Side-chain requirements of a minibinder against a DinB family protein

A histidine that meets three of the starting binder's hydrophobic side chains is the landmark of this site on a DinB family protein from Flavobacteriaceae. The binder is a helical miniprotein of 64 residues. All structures and binding effects described here come from computation rather than laboratory measurement.

Target: MLKQATNQNLEYLEDILNQLNDDQFSRSLEILSKSTIGMHVRHILEFYTCLINAVKRNDVVDYDSRVRDTSLESSTLNCLNTIQNISEFLDGVNEDIDMKLRVNYALASNKEGDETITINTSLHRELQYNIEHAVHHLAIIKIGIRSLEDSFNLDENFGVAASTIRNKNACAQ

Starting binder: MSPREIFEEVYENRGGMSLAEIFLELFVDYGVDFHDVLELAEELSDNREDFKEVIEVLQDYILR

Backbone model:
Amino acid sequence: MLKQATNQNLEYLEDILNQLNDDQFSRSLEILSKSTIGMHVRHILEFYTCLINAVKRNDVVDYDSRVRDTSLESSTLNCLNTIQNISEFLDGVNEDIDMKLRVNYALASNKEGDETITINTSLHRELQYNIEHAVHHLAIIKIGIRSLEDSFNLDENFGVAASTIRNKNACAQ
Amino acid sequence: MSPREIFEEVYENRGGMSLAEIFLELFVDYGVDFHDVLELAEELSDNREDFKEVIEVLQDYILR
């Protein structure tokens, strides 16, 4: 169930947010080329928020025009509150919703300008996209956390796709 | 093919591609799982700077 996979990623985020203080969360990390753990968490949360707002408003999903909230890079508490809002909405939603997605293409031509198209999608498909998107950021976040001098408790499957976990269990990668 | 076998083929045919460009190609073009790309990059990078460059390229791709 895609709600379970989303909730697992949100629980991973909550786990690190409860262990990091705001200074660690917003720290420029050399291993991440001066990026921060907070930048990656913000990216995950803004994408999920973009999706649920589109559902609430019966609107086109447009991640490029998503609302930006810089407090999500600096405040672990604001991130925890945002996670709670996402989780509560998803608990009550019917996943069987048709949706539209706006896609921006950059054309490699002599003409300047992006082209946008609107395609059919579904809440199921966008939840799957957000689950995959979050896993990629969690994998980078894991590297960032490991570079900190303090000891942190992370699940071994933090930042690992479910398909990869199943494959390792079956075939010993 | 395993992620390592895919890496070895792309590496043999790399021309002027950097290590970071090779690992991006594994993810984007060959569909190697992101975790496996990072794990292999950490294993196969000669030093911290090479691994950092791989991370930079991959995170820039996902942060768009």

That histidine is target H136. It lies among helical residues that include H40, H43, H133, H137, A139, I140 and I143, beside loops carrying E30–S35 and G159–A161. The binder faces them mainly with its third and fourth helices. Edits always name binder residues, and each mutant is compared with the reference, the best design so far, which is initially the starting binder.

(1) In F27Y+E56M, the original F27 rests against target H136 and E56 against target S33. The prediction is a worse binder. Y27 adds a hydrogen bond to H136 and M56 still meets S33, so the contacts do not explain the decline.

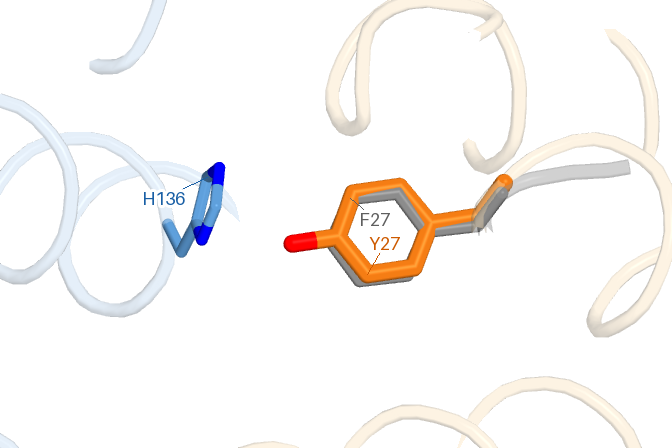
F27Y beside target H136, with the old side chain gray, the new one orange and target residues blue, as in all close-ups. The close-ups each come from a single predicted structure, whose polar contacts are dashed; the discussion ignores those that don't recur across predictions.

(2) F27Y+R48L+E56V alters the same contacts with target H136 and S33, and also R48, which only grazes target I31. Our calculations indicate that it strongly disfavors complex formation. No reliable pose emerges. F27Y is common to both mutants so far, but is never tested alone and cannot take the blame.

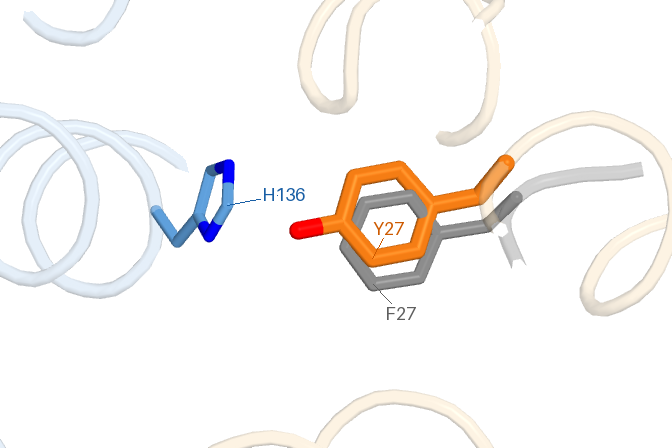
F27Y beside target H136.

(3) K52I replaces a fourth-helix lysine that lies against target E30 and I31 and forms a salt bridge with E30. The edit is a large predicted gain for binding and enters the reference. I52 keeps both neighbors and also reaches target S33. A compact hydrophobic side chain probably covers this loop better than a flexible lysine, whose exposed salt bridge may be worth little in water.

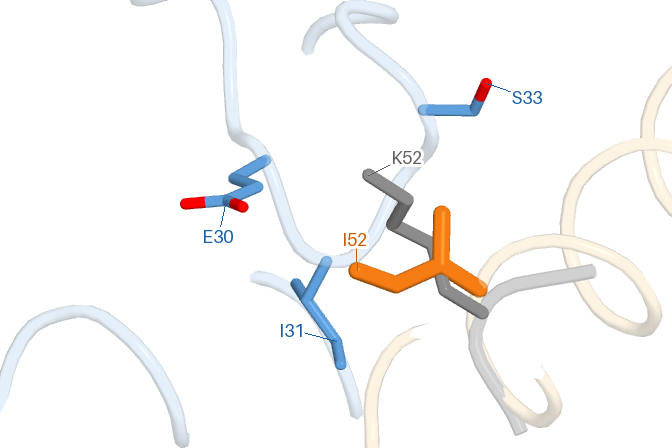
K52I with target E30, I31 and S33.

(4) D33E+L63F changes a loop aspartate hydrogen-bonded to target T164 and a fourth-helix leucine touching target M39, H40, H43 and H137. The modelled interaction benefits, and both edits are carried forward. E33 gives up the hydrogen bond, while F63 retains the leucine's partners and its backbone hydrogen bond to H43. Binder H35 and R48 now settle against target T164 and I31, respectively. An aromatic ring may fill the histidine-lined surface more fully, though neither edit is isolated.

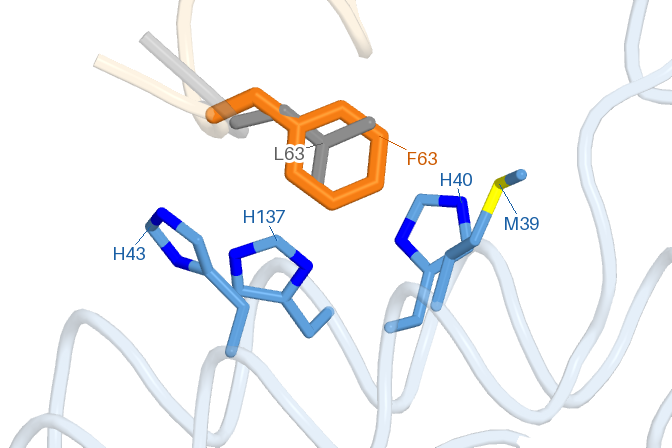
L63F with target M39, H40, H43 and H137.

(5) F51Q+E56L acts on the fourth helix, where F51 leans on target I31 and E56 on target S33. The computed result is a worse binder. Q51 scarcely reaches I31 and binder R48 loses its hold there, while L56 stays against S33. Poorer hydrophobic cover of I31 is a plausible cause, but the leucine may contribute.

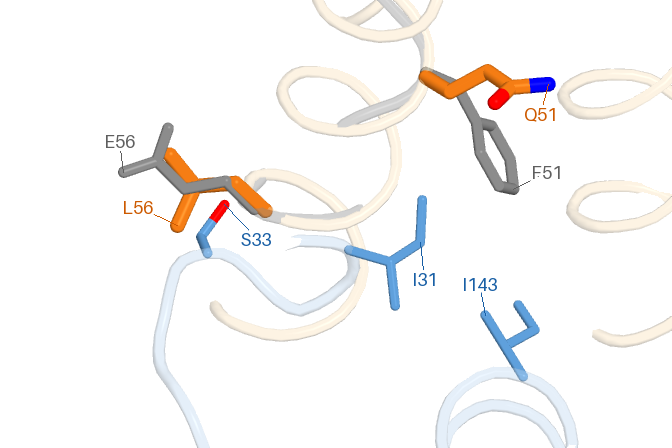
F51Q+E56L with target I31, S33 and I143.

(6) H35D replaces a third-helix histidine that touches target V160 and T164. Our calculations indicate that it is roughly neutral toward complex formation, so the reference stands. D35 remains against V160 and forms hydrogen bonds with T164 and the backbone of target A161. These may only repay the cost of stripping water from a carboxylate.

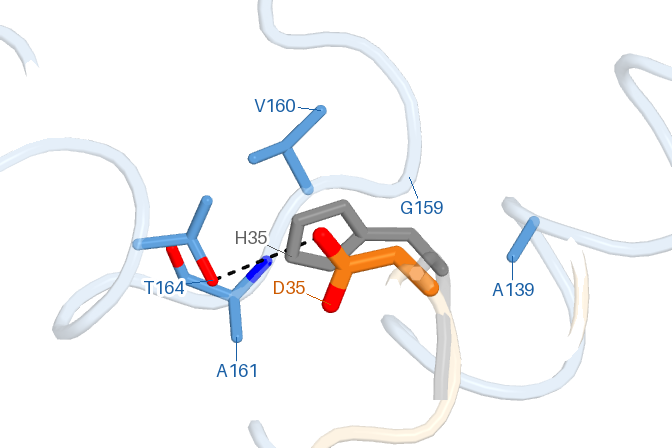
H35D near target V160, A161 and T164.

(7) I52W+I55F+F63N changes three fourth-helix residues: I52 over target E30, I31 and S33, I55 against target L32 and I140, and F63 among target M39, H40, H43 and H137. The combination is a large predicted loss for binding. The mutant cannot be placed with confidence. The larger rings may crowd the loop while asparagine leaves the histidine surface uncovered, but these effects cannot be separated.

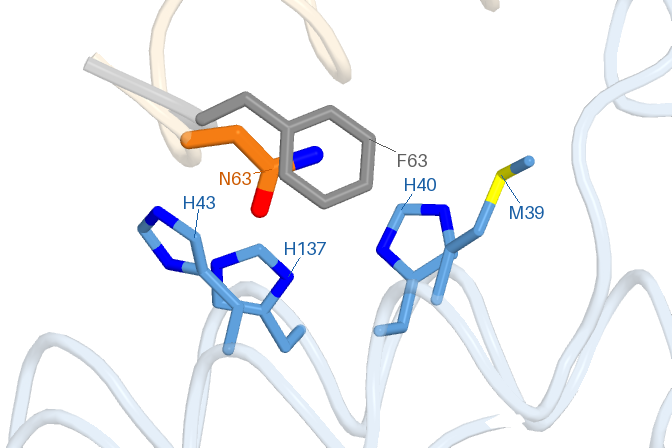
F63N, laid onto the earlier design's pose, with target M39, H40, H43 and H137.

(8) I62L exchanges isomers at a residue that contacts target H136 and H137, with a backbone hydrogen bond to the latter. The predicted interaction is essentially unaffected, and the edit is not retained. L62 picks up target I140 as binder L38 and I55 lose it, and the backbone hydrogen bonds of binder residues 62 and 63 disappear. The interface seems to rearrange without net profit.

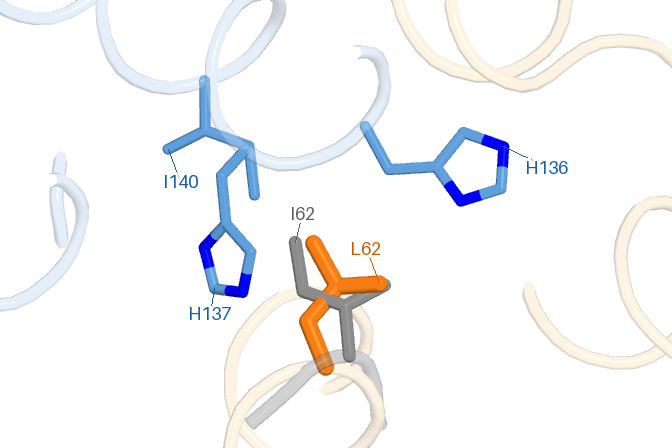
I62L with target H136, H137 and I140.

(9) F34L removes a third-helix ring that sits on target H136, A139 and I140. The prediction is no appreciable change in binding, and F34 stays. Leucine reaches the same residues, which suggests that this patch needs hydrophobic bulk but not necessarily an aromatic ring.

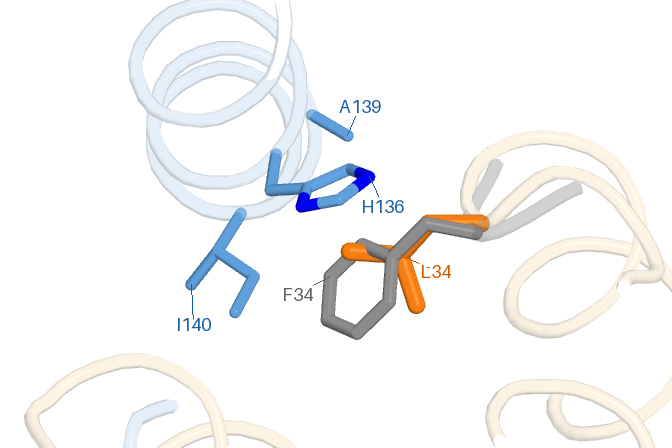
F34L with target H136, A139 and I140.

(10) F34I+L38V+I52H alters F34 on target H136, A139 and I140, L38 on target A139, I140 and I143, and I52 on target E30, I31 and S33. Our calculations indicate that it disfavors complex formation. Each replacement covers less: I34 loses I140, V38 keeps only I143, and H52 only I31. The β-branched side chains at 34 and 38 probably lack reach and suit a helix less well, although H52 could matter as much.

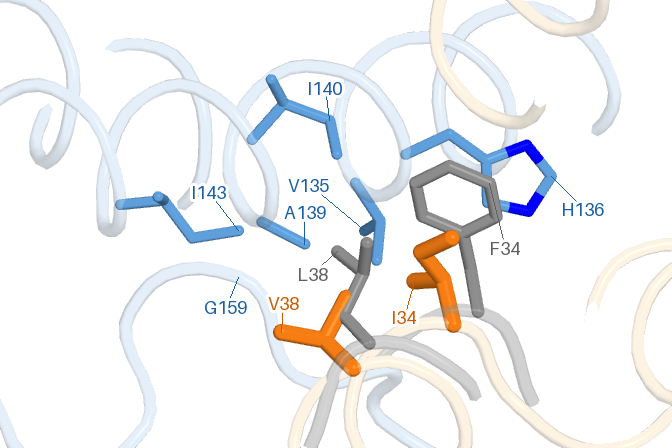
F34I+L38V near target H136, A139, I140 and I143.

(11) E56S shortens the glutamate lying against target S33. The edit is computed to be about binding-neutral and is left behind. Serine makes only glancing contact with S33, so the glutamate's length and charge appear to contribute little.

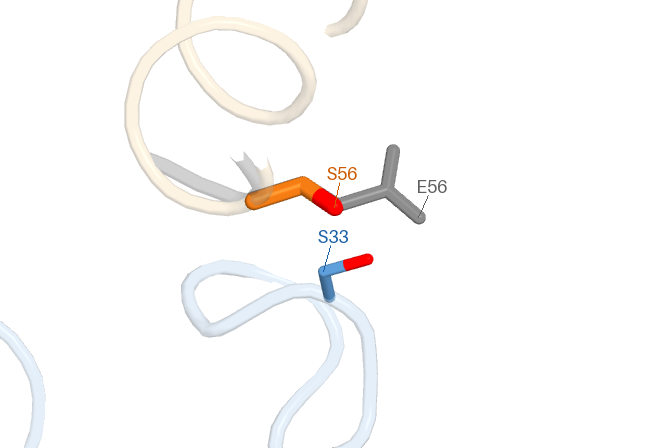
E56S beside target S33.

(12) R48H+I55R+Q59E changes R48 on target I31, I55 on target L32 and I140, and Q59, which hydrogen-bonds to target S35, H40 and the L32 backbone. The predicted interaction suffers severely, and no dependable pose is found. Arginine brings charge to a hydrophobic contact, and glutamate, unlike glutamine, cannot ordinarily donate a side-chain hydrogen bond. Either could be disruptive, and H48 is not excluded.

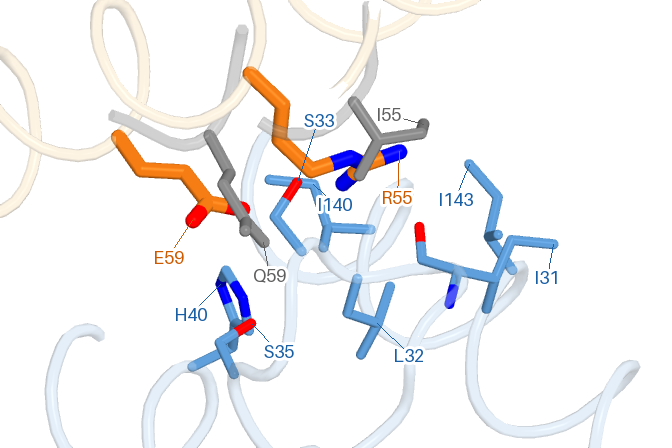
I55R+Q59E near target L32, S35, H40 and I140.

(13) F34N+R64Y replaces the ring on target H136, A139 and I140, along with the terminal arginine, which brushes target H43 and F47. The calculations predict a worse binder. N34 hydrogen-bonds to the H136 backbone but abandons the hydrophobic contacts, and Y64 only skims target Y129. The uncovered patch is the likelier cause, and new hydrogen bonds from binder E33 to target A161 and T164 do not compensate.

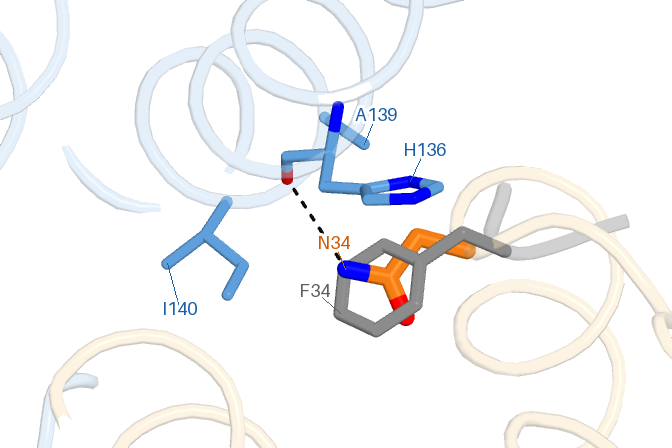
F34N with target H136, A139 and I140.

(14) H35T+I62Y alters H35, against target V160 and T164, and I62, against target H136 and H137. Our calculations indicate that it strongly disfavors complex formation. T35 makes only faint contacts. Y62 extends to target H133 and hydrogen-bonds to H136, but binder F27 loses H136, and binder L38 and I55 lose target I140. The tyrosine may be too large, displacing its neighbors, though threonine's share is unknown.

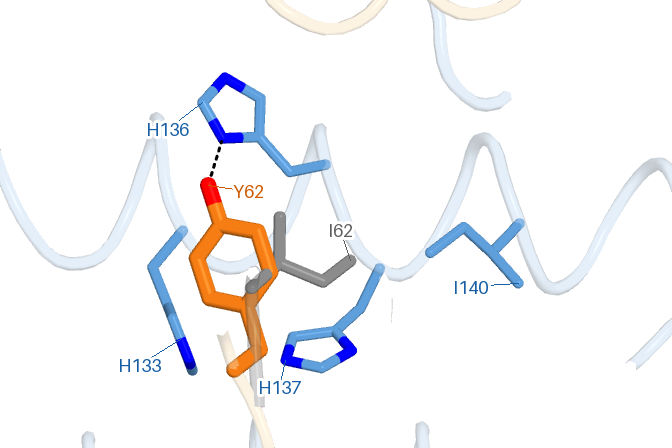
I62Y with target H133, H136, H137 and I140.

(15) F34M+L38E+Q59E changes F34 and L38, which together cover target H136, A139, I140 and I143, and Q59, the hydrogen-bonding partner of target L32, S35 and H40. It is a large predicted loss for binding. The modelling settles on no trustworthy arrangement. Burying a carboxylate at 38 is probably costly, and Q59E again accompanies a collapse, though never as a lone edit.

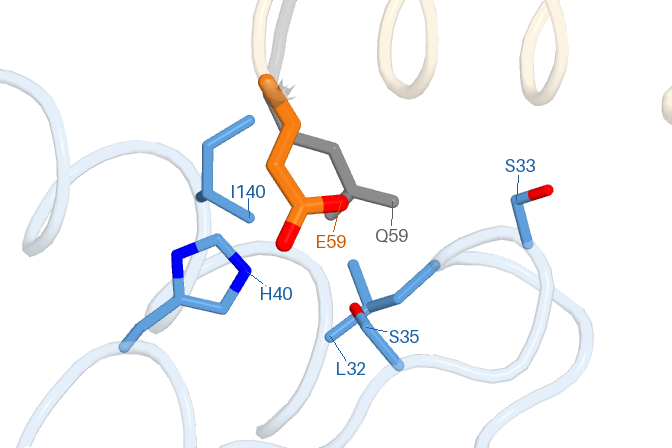
Q59E, laid onto the earlier design's pose, near target L32, S35 and H40.

(16) F34M+D36E+I62L combines edits at F34, on target H136, A139 and I140, at D36, which has no lasting target contact, and at I62, on target H136 and H137. The modelled interaction benefits, and all three enter the reference. M34 and L62 keep their predecessors' neighbors, while E36 just brushes target T164. Binder H35 gains a hydrogen bond to T164, I55 shifts from target I140 to I143, and Q59 closes against target L32. Flexible methionine may let the helices seat better, but the credit cannot be assigned: I62L alone was neutral earlier, and the other edits are not isolated.

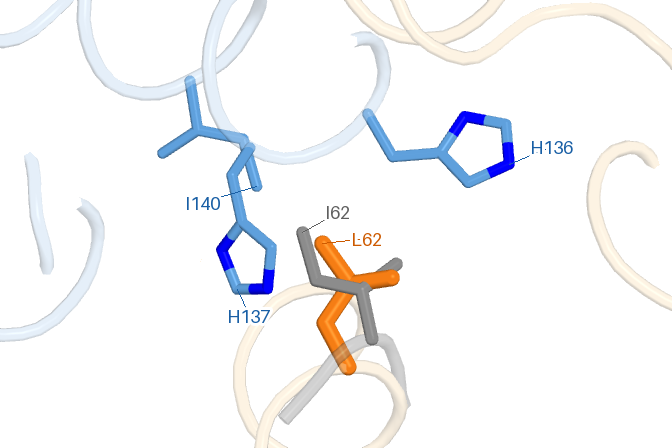
I62L with target H136, H137 and I140.

(17) H35D now replaces a histidine that both touches target V160 and T164 and hydrogen-bonds to T164. The prediction is little change in binding, and H35 remains. D35 keeps only the V160 contact. Since this edit is neutral both with and without hydrogen bonds, they seem not to be decisive here.

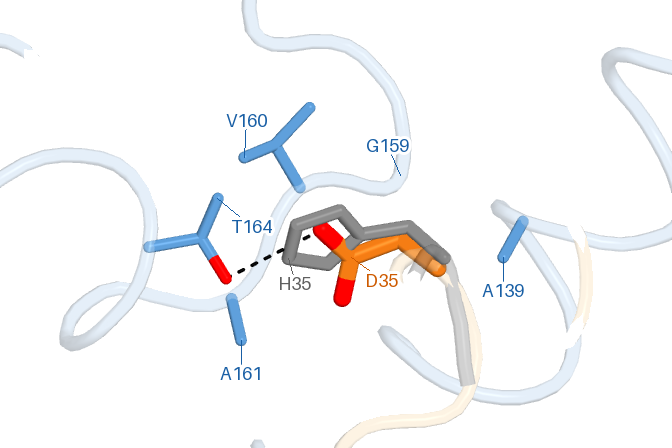
H35D near target V160, A161 and T164.

(18) F51Y adds a hydroxyl to the ring resting on target I31. Our calculations indicate that it is about neutral toward complex formation, leaving the reference unchanged. Y51 preserves the contact and finds no new partner, consistent with the ring being the useful part.

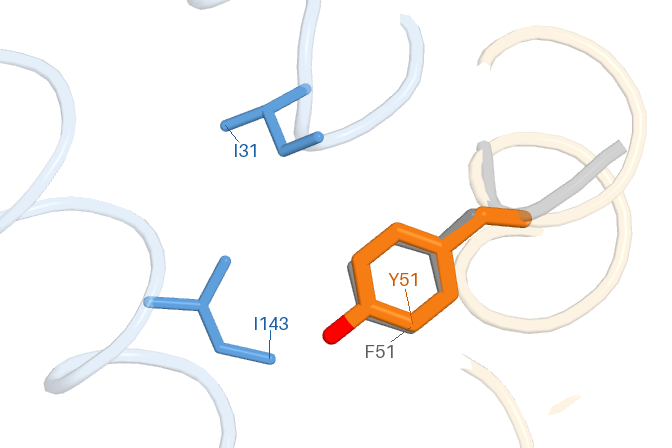
F51Y with target I31 and I143.

(19) E56N puts a shorter, uncharged amide in place of the glutamate against target S33. It is predicted to be roughly binding-neutral and is not adopted. N56 adds a hydrogen bond to S33, while binder Q59 loses its packing with target L32 and I140. As with serine, the position appears tolerant of a small polar residue.

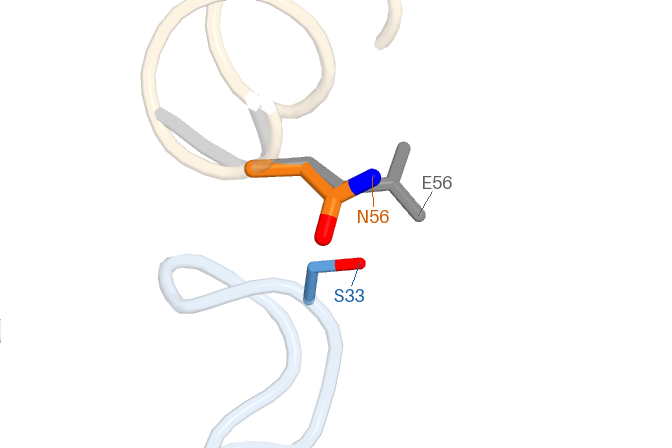
E56N beside target S33.

The best design is mutant 16, which carries D33E+F34M+D36E+K52I+I62L+L63F. It is predicted to bind far better than the starting binder, with a confidently modelled interface.

Final binder: MSPREIFEEVYENRGGMSLAEIFLELFVDYGVEMHEVLELAEELSDNREDFIEVIEVLQDYLFR

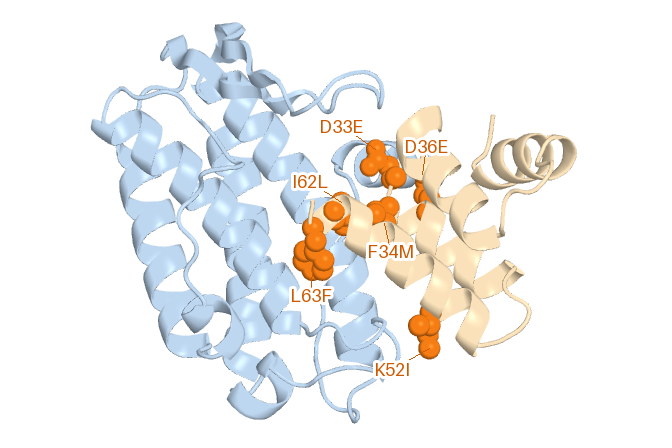
The whole final complex, with the target pale blue, the binder pale orange and side chains that differ from the start as orange spheres.

The predictions favor hydrophobic cover across the site. On the target's E30–S33 loop, isoleucine at binder position 52 gives the only gain traceable to one edit, supported by I55 and a ring at 51, either phenylalanine or tyrosine. The patch formed by target H136, A139, I140 and I143 suits methionine, leucine or phenylalanine at 34 and leucine at 38. The target's histidines accommodate phenylalanine at 27 and 63 and leucine or isoleucine at 62. Among these contacts, Q59 provides a polar anchor to target L32, S35 and H40. Binder position 35 accepts histidine or aspartate, and 56 accepts glutamate, serine or asparagine.

The predictions disfavor charge at 38, 55 or 59, small polar residues at 34, 51 or 63, β-branched replacements at 34 and 38, large rings at 52, 55 or 62, tyrosine at 27 and hydrophobic residues at 56. All these cautions come from combined edits and are therefore provisional. Added hydrogen bonds alone bring no predicted gain, so the calculations favor a close hydrophobic fit around the glutamine anchor.